# Design review: a minibinder against a bacterial Gfo/Idh/MocA family protein

The target was a bacterial Gfo/Idh/MocA family protein.

Target sequence: MKLAIIGLGVMGKNHYTELKKENINLYCFDIVKADFLSKDDNFYLDLDELIKNDLDAAIIATPTKFHFDIFVKIHKKVKNILIEKPLSFNLEQAYKIKELAKNNNVCVGFCERFNPVSLAFKELLKENEEILYAKFIRASSYPARISDVGVDMDLSVHDIDLANFFGIKSTFEISKNYKNNLCSSIKLNSNKLDILASWEFNCKIRRAFINTNLASYELDFLNSKLFKNNEEIKITLSSSLKQEHKAFINLIKTNNMGFLANIDDAIYTQELLS

Starting binder: SLKSALESVIQKLLNYKDEGDEDILEDIKENIKDFDDDLKELVEQAIKAIKDGNFDEFEEILEKLLEEVEKQE

In silico complex, binder last:
């Protein structure tokens, strides 16, 4: 299996380090050779030369602004493509990726789907179990670092995608607060799904409360705990990135997306916030 | 319980390794404040191994932390 990692920044390094342990032939690209690569690694400065290697798959882990141009360059040569979130810089590019991807298996790196709490909850849901109401809260104080984006693009994207992953989509009434011209709090409200993301809290909260026709659940993503009808459910500890890679390897072998987010999932999230 | 707290910290170490998010590191440091000195040291060594990119050492420390979980009720 020949797999490319395109972009060797923080996430590119994380992909490399985890996948290096697998029985996979890695092909790496960046504009500058990363110092964490071994001497025997297949490294390229030219993307056109990289894609000549009959690649089975590629991971695009570059800055967002390059996602579209890289996809356009590689999609005719590489069938299986994981694009780190967000799918693209804007909606226009996202729609064009969808049009171009007719003969591709494209997934988007919403790694929170593979959070052990998310996986455990997904496994508990019965085929006939319907979510009647869910509320997601992702809150903290203001980040110490300067953020280029508001809390809507930084935090709410995770819970919008997780709700979709759990089988809930909606249209919303959206309310926002602002501080220093950035979104500081966002509420997405509907009859069956409420999502709050905020930097205006004095503590961290990363929780979901989910009521179905069969049970009530509390998901605590911060402390990795799951409750069903107030009884703690034991979860298996795991690396979210390792589980995402297992799903991507399975996609390459079987054409089955499994739990991976597809282009439509990514567009859904991006449209809600645009 | 100590078992539940230790499992939460182990998962946060895995998340920190996967994401490199310093906010996760702050959460880990807060959660270990009441751990005994031996457990605190193991967690600090795991953090150092992640920062140093010493993946083999991190896996060894992770195994030790999982053994400590097995000892708890």
């Amino acid at each position: 299996m020949k797999l490319a990692i395109i972009g060797l920044g923080v996430m590119g390094k994380n992909h490399y380090t985890e996948l290096k342990k697998e029985n996979i032939n890695l092909y790496c690209f960046d504009i500058v050779k990363a110092d964490f690569l071994s001497k025997d690694d297949n490294f390229y400065l030219d993307l056109d030369e990289l894609i000549k290697n009959d690649l089975d798959a590629a991971i695009i882990a570059t800055p967002t602004k390059f996602h579209f141009d890289i996809f356009v360059k590689i999609h005719k040569k590489v069938k299986n493509i994981l694009i780190e979130k967000p799918l693209s810089f804007n909606l226009e590019q996202a729609y064009k990726i969808k049009e171009l991807a007719k003969n591709n298996n494209v997934c988007v790196g919403f790694c929170e789907r593979f959070n052990p709490v998310s996986l455990a909850f997904k496994e508990l849901l019965k085929e006939n179990e319907e979510i009647l109401y869910a509320k997601f809260i992702r809150a903290s104080s203001y980040p110490a670092r300067i953020s280029d984006v508001g809390v809507d693009m930084d935090l709410s994207v995770h819970d919008i995608d997780l709700a979709n992953f759990f089988g809930i989509k909606s249209t919303f009434e959206i309310s926002k607060n602002y501080k220093n011209n950035l979104c500081s709090s966002i509420k997405l409200n509907s009859n069956k799904l409420d999502i709050l993301a905020s930097w205006e809290f004095n503590c961290k909260i990363r929780r979901a409360f989910i009521n179905t026709n069969l049970a009530s659940y509390e998901l605590d993503f911060l402390n990795s705990k799951l409750f069903k009808n107030n009884e703690e459910i034991k979860i298996t500890l795991s690396s979210s990135l390792k589980q995402e890679h297992k799903a991507f390897i399975n996609l390459i072998k079987t054409n089955n997306m499994g739990f991976l987010a597809n282009i439509d999932d990514a567009i859904y999230t991006q449209e809600l916030l645009s | 319980s100590l078992k539940s707290a230790l499992e939460s910290v182990i998962q946060k170490l895995l998340n920190y390794k996967d994401e490199g998010d310093e906010d996760i590191l702050e959460d880990i440091k807060e959660n270990i404040k009441d751990f005994d000195d031996d457990l605190k040291e193991l967690v600090e060594q795991a953090i150092k191994a992640i920062k140093d990119g010493n993946f083999d050492e991190f896996e060894e420390i992770l195994e030790k932390l999982l053994e400590e979980v097995e000892k708890q009720e």

All structures and effects described here were computed, not measured by experiment.

## Helix 1 and the target loop around Leu237

The first mutant changed the binder's Glu7 to Met, Ile10 to Met and Gln11 to His. All three original residues lay against target Leu237. Glu7 also formed a salt bridge with target Lys234, while Gln11 touched target Pro116 and Ser224 and hydrogen-bonded to the Ser238 backbone. For this combination, the model expected binding to fall.

Met10 kept its packing, but Met7 found no lasting partner, and His11 hydrogen-bonded to target Ser224 instead of Ser238. The lost polar contacts probably outweighed new packing by binder Leu14 on target Leu237 and Ser239.

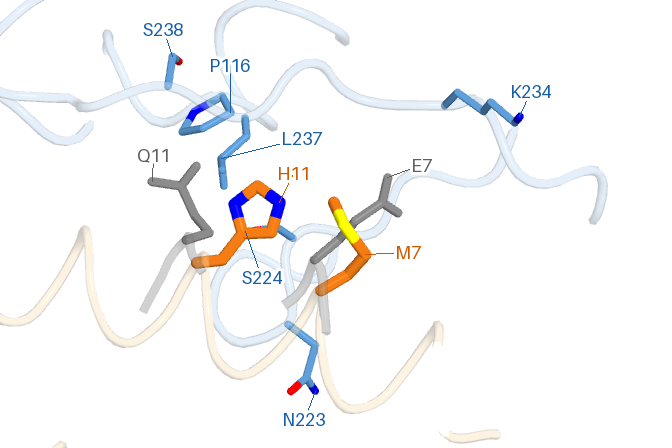
Gln11 to His and Glu7 to Met, with old side chains gray, new ones orange, and target residues including Pro116, Ser224, Lys234 and Leu237 blue. Throughout, dashed lines are the polar contacts of just the one model drawn; the text goes by what most predictions agree on, which may be fewer bonds.

The next mutant changed binder Glu7 to Asp and Leu66 to Trp. Glu7 had contacted target Lys234 and Leu237, and Leu66, on helix 4, only grazed the latter. With these substitutions, the binder likely ranked far below the incumbent, the best design so far, which was still the starting sequence. It could not be placed reliably on the target. Asp may have been too short or Trp too bulky, but neither was tested alone.

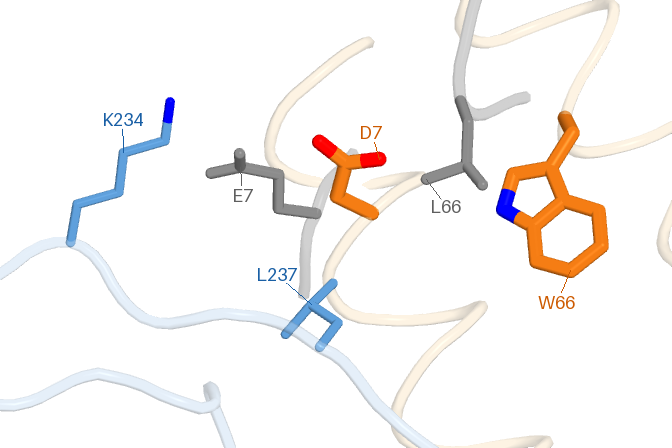
Glu7 to Asp and Leu66 to Trp beside target Lys234 and Leu237.

Binder Leu14 to Gln was paired with Glu59 to Ile. Leu14 had rested on target Ser238, and Glu59 had brushed target Lys21. Relative to the incumbent, the pair seemed to strongly disfavor complex formation in the prediction. No dependable binding geometry emerged, and a loss of nonpolar packing at position 14 was one possible cause.

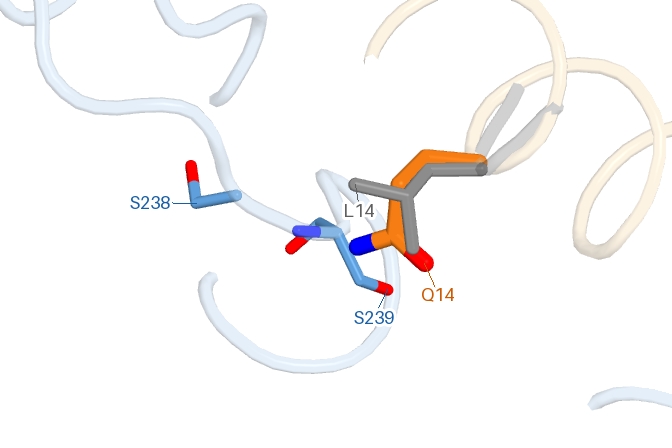
Leu14 to Gln, overlaid on the earlier design's pose, near target Ser238 and Ser239.

Another mutant changed binder Leu14 to Tyr and Gly20 to Ser. Leu14 had touched target Ser238, whereas Gly20, in the loop after helix 1, had no consistent partner. The model expected binding to rise, and this mutant became the incumbent.

Tyr14 spread across target Leu237, Ser238 and Ser239, and Ser20 hydrogen-bonded to target Asn14. Elsewhere, binder Glu7 gained a salt bridge with target Lys225, while binder Ser8 lost its bond to the backbone of target Asn223. A broad ring covering the loop and a small hydroxyl meeting an amide could each have helped, so the credit could not be divided.

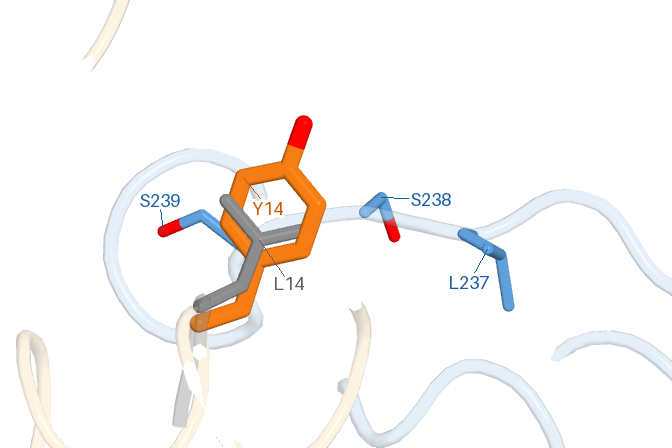
Leu14 to Tyr alongside target Leu237, Ser238 and Ser239.

## The polar contacts of binder Asp18 and Gln11

Binder Asp18 to Tyr, Glu19 to Tyr and Phe55 to His came together. Asp18 had hydrogen-bonded to target Ser239 and the backbone of Ser240 and Leu241, and through its own backbone to target Asn14. Glu19 had sat near the like-charged target Glu112, and Phe55 against target Thr17 and Lys21. This mutant likely ranked far below the incumbent in predicted binding, and its position on the target was uncertain. A small carboxylate suits a cluster of hydrogen-bond donors, and a tyrosine ring at position 18 probably could not stand in for it.

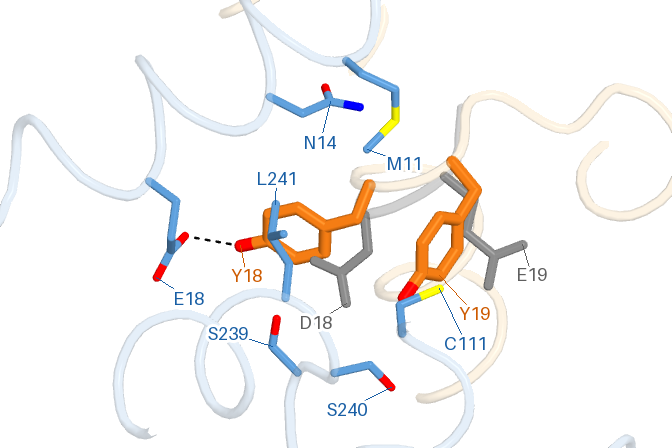
Asp18 to Tyr and Glu19 to Tyr among target Met11, Asn14, Glu18 and Ser239 through Leu241.

The following mutant combined binder Ile10 to Leu, Asp18 to Asn and Glu22 to Gln. Ile10 had leaned on target Leu237, Asp18 had held target Ser239 through Leu241, and Glu22 had just reached target Arg145. The set was predicted to strongly disfavor complex formation, leaving no trustworthy contacts to inspect. Asn keeps the size of Asp but loses its charge and trades an acceptor for a donor, which may have spoiled the bonds to the target backbone. The other substitutions could also have contributed.

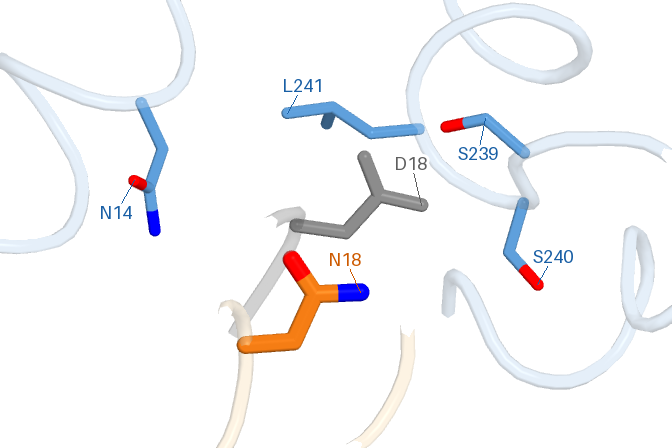
Asp18 to Asn with target Asn14, Ser239, Ser240 and Leu241.

Binder Gln11 to Leu was tested alone. Gln11 had nestled among target Pro116, Ser224 and Leu237 while bonding to the Ser238 backbone. The model expected binding to fall sharply and found no convincing bound arrangement. Leucine offers similar bulk without a side-chain hydrogen bond, suggesting that this site needed the amide's polarity and reach as well as packing.

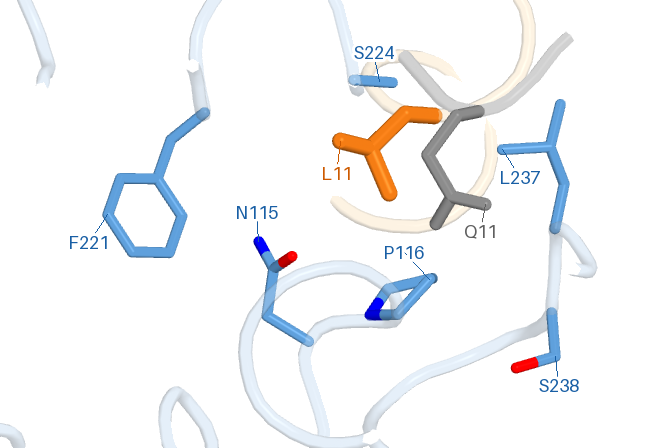
Gln11 to Leu amid target Pro116, Phe221, Ser224, Leu237 and Ser238.

Binder Gln11 to Phe was then combined with Asp23 to Leu, replacing the same amide and a helix 2 residue whose backbone bonded to target Lys204. With both, the binder likely ranked far below the incumbent. The modelled complex was again unreliable. Phenylalanine also lacks a polar tip, which fitted the reading of Gln11 to Leu, although the effect at position 23 remained unknown.

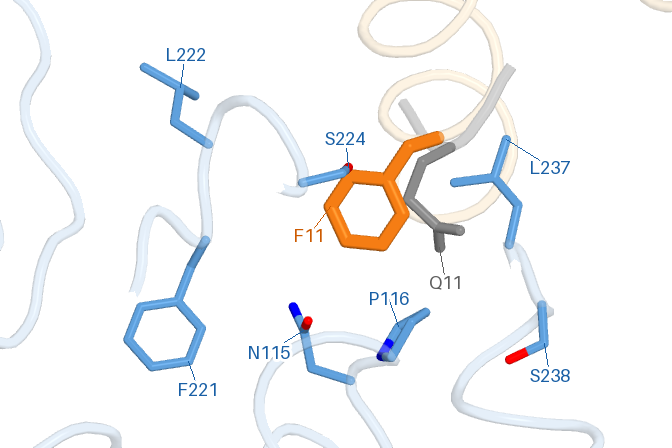
Gln11 to Phe amid target Asn115, Pro116, Phe221, Ser224 and Ser238.

## Helices 1 and 4 against target Thr17, Lys21 and Leu237

The next mutant carried binder Ile10 to His, Glu19 to Asp and Phe55 to Met. Ile10 had touched target Leu237, Glu19 had lain near target Glu112, and Phe55 had covered target Thr17 and Lys21. Relative to the incumbent, these substitutions seemed to weigh heavily against the modelled complex.

His10 and Met55 kept the same partners, and Asp19 skimmed target Val10, Met11 and Asn14. Binder Lys51 gained a backbone hydrogen bond to target Lys13, while binder Glu7 came away from target Leu237. These modest shifts did not explain so large a drop, though a polar histidine may have been a poor match for the target's leucine.

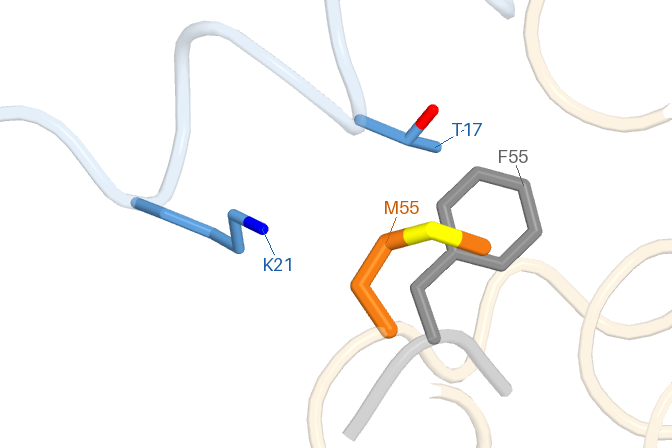
Phe55 to Met next to target Thr17 and Lys21.

Binder Phe55 to Trp, on its own, enlarged the ring that lay on target Thr17 and Lys21. The model expected binding to rise, and the substitution was carried forward.

Trp55 touched the same residues, perhaps covering the threonine methyl and the lysine's aliphatic stem more fully. The gain might also have come from a small change in how the binder sat: its Ser8 gained a bond to the backbone of target Leu222, while its Ser4 and Asp23 lost bonds to target Lys225 and Lys204, respectively.

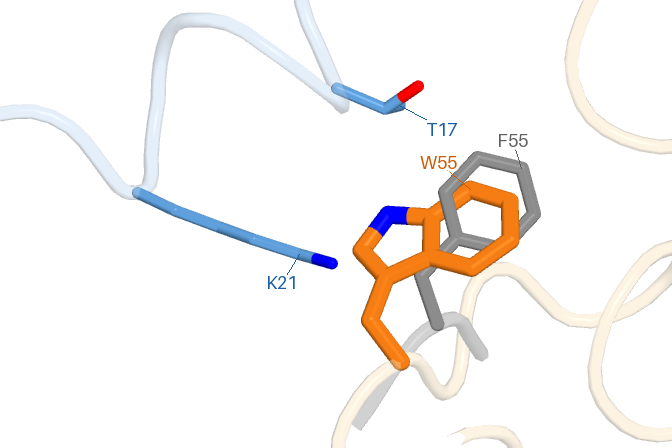
Phe55 to Trp next to target Thr17 and Lys21.

Binder Leu6 to Ile, Glu7 to Arg and Leu66 to Phe followed. In the incumbent, Glu7 paired with target Lys225 and touched target Leu237, while neither binder leucine made a persistent target contact. This mutant likely ranked above the incumbent in predicted binding and replaced it.

Arg7 stayed on target Leu237 and hydrogen-bonded to the Ile235 backbone. Phe66 joined the packing on that leucine, and Ile6 remained without a partner. Binder Ser4 regained target Lys225, and binder Asp23 met target Pro143 and the Ala144 backbone, although binder Asp27 stopped packing against target Lys204. Fuller enclosure of target Leu237 and the new hydrogen bonds plausibly more than repaid the lost salt bridge.

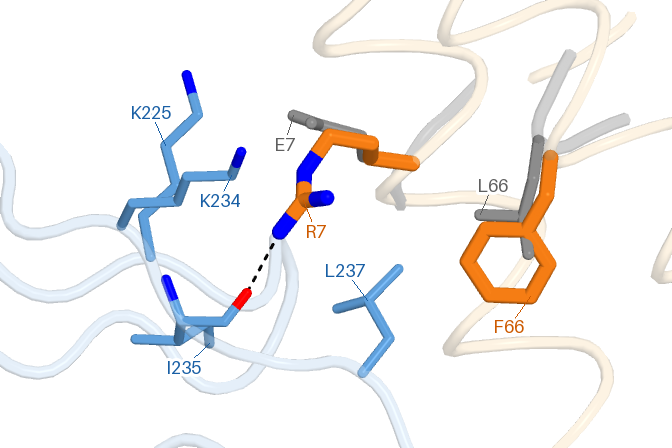
Glu7 to Arg and Leu66 to Phe with target Lys225, Lys234, Ile235 and Leu237.

## The binder loop before helix 4

Binder Gly53 to Met added a side chain at a loop position that had no regular contact with the target. The substitution seemed to leave predicted complex formation essentially unaffected, so the incumbent stayed. Met53 did reach target Lys13 and Phe36. The cost of replacing a flexible loop glycine may have cancelled the value of that packing.

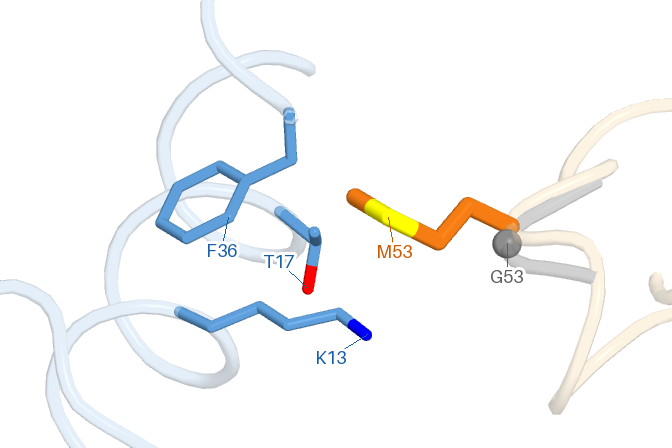
Gly53 to Met near target Lys13, Thr17 and Phe36.

Binder Gly53 to Met was tried again with Trp55 to Thr and Glu59 to Asp. Gly53 had lacked a partner, Trp55 had lain on target Thr17 and Lys21, and Glu59 by then formed a salt bridge with that lysine. The model expected binding to rise, and all three substitutions entered the incumbent.

Met53 now touched target Tyr16 as well as Lys13 and Phe36. Thr55 retained only target Lys21, which Asp59 scarcely reached. Since Met53 alone had been neutral, the gain required at least one of the helix 4 substitutions. Smaller side chains there may have let the methionine settle against the target's aromatic rings, making bulk at position 55 useful in one setting and dispensable in another.

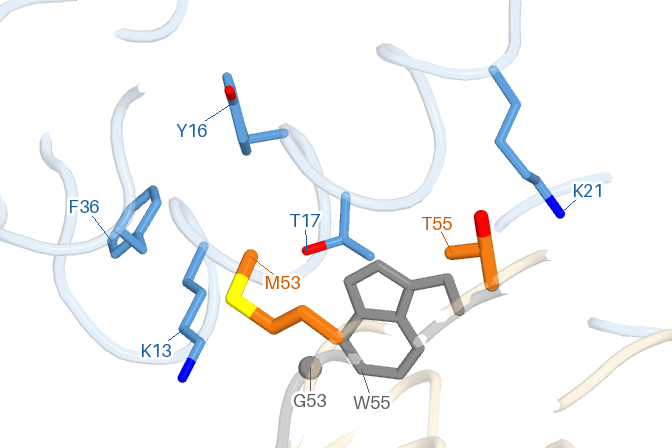
Trp55 to Thr and Gly53 to Met with target Lys13, Tyr16, Thr17, Lys21 and Phe36.

## The contact face of helix 1

Binder Arg7 to Asn, Ile10 to Leu and Glu19 to Met were made together. Arg7 had bonded to the backbone of target Ile235 and shared target Leu237 with Ile10, while Glu19 remained close to target Glu112. The resulting binder likely ranked far below the incumbent, with no well-defined placement in the model. Asn may have lacked arginine's reach, and Leu may have fitted differently from Ile. Any relief of charge repulsion at position 19 was apparently insufficient.

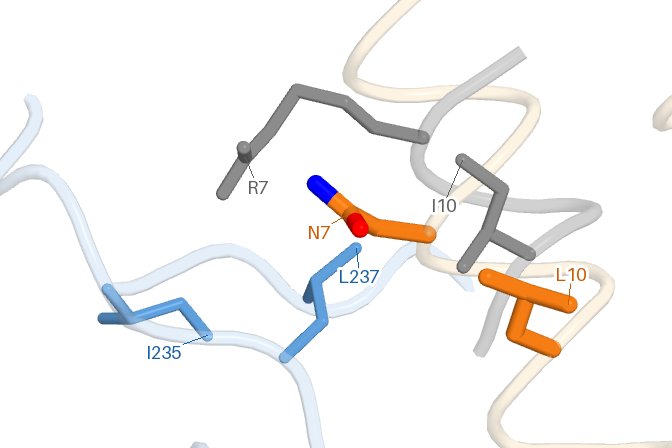
Arg7 to Asn and Ile10 to Leu, overlaid on the earlier design's pose, beside target Ile235 and Leu237.

Another mutant changed binder Gln11 to Tyr, Lys17 to His and Asp18 to Leu. Gln11 and Asp18 had hydrogen-bonded along the target stretch from Ser238 through Leu241, and Lys17 had formed a salt bridge with target Glu18. Relative to the incumbent, the set was computed to strongly disfavor complex formation. No credible docking remained, probably because polar side chains at several anchoring sites were replaced at once.

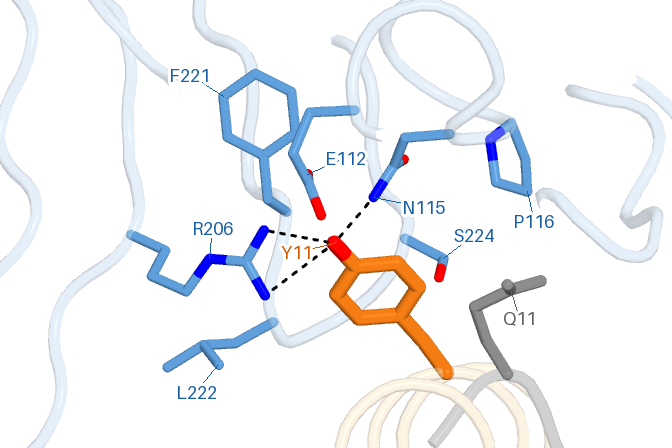
Gln11 to Tyr among target Glu112, Asn115, Pro116, Arg206, Phe221 and Ser224.

Binder Lys12 to Met, Tyr14 to Gln and Lys17 to Pro were also combined. Lys12 had bonded to the backbone of target Leu222, Tyr14 had covered target Leu237 through Ser239, and Lys17 had paired with target Glu18. The model expected binding to fall steeply and could not settle on a complex. Proline may have distorted helix 1, compounding the removal of the aromatic ring and both lysine charges.

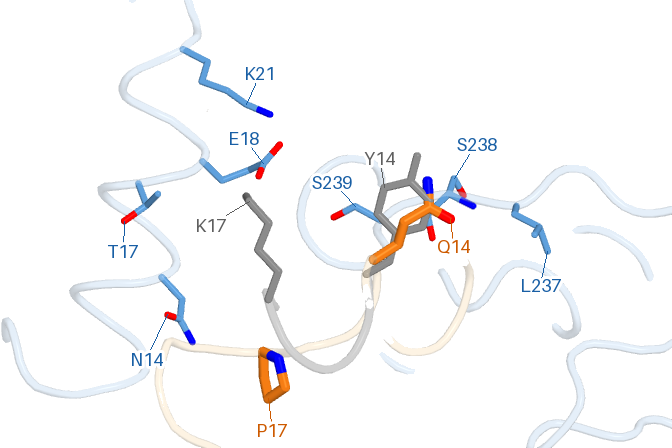
Tyr14 to Gln and Lys17 to Pro, overlaid on the earlier design's pose, near target Glu18, Lys21 and Leu237 through Ser239.

## The whole interface

The best design was the mutant that introduced Gly53 to Met, Trp55 to Thr and Glu59 to Asp. It inherited Leu6 to Ile, Glu7 to Arg, Leu14 to Tyr, Gly20 to Ser and Leu66 to Phe. It ranked far above the starting binder, and its interface was predicted with confidence.

Final binder: SLKSAIRSVIQKLYNYKDESDEDILEDIKENIKDFDDDLKELVEQAIKAIKDMNTDEFDEILEKLFEEVEKQE

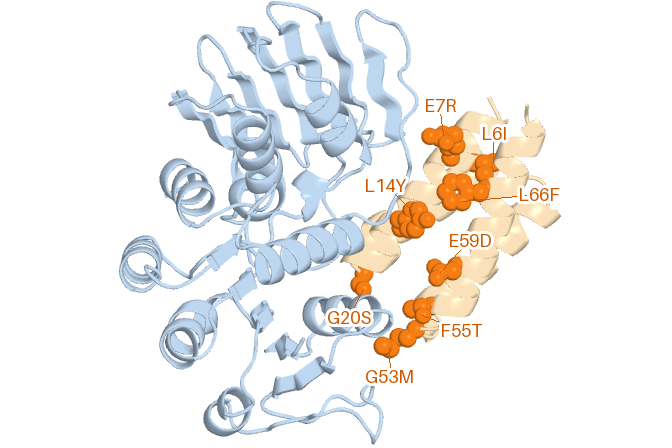
The final complex, with the target pale blue, the binder pale orange, and side chains that differ from the start shown as orange spheres.

The predictions favored a binder anchored by polar side chains on helix 1, with Gln11 bonding to the backbone of target Ser238 and Asp18 engaging target Ser239 through Leu241. The evidence was most direct for Gln11, since Asp18 was only ever changed alongside other residues. Around target Leu237, they favored a long Arg7, a branched Ile10 and aromatic rings at binder positions 14 and 66. Toward the target's first helix, they favored a small polar Ser20, retention of the positive Lys17, and a nonpolar Met53 accompanied by the smaller Thr55 and Asp59. With glycine at binder position 53, Trp was preferred to Phe at 55.

The predictions argued against hydrophobic or aromatic replacements for binder Gln11 and Asp18. More tentatively, because these came only in combinations, they also argued against Asn at 18, any replacement of Ile10, short side chains at 7, Gln at 14 and proline within helix 1.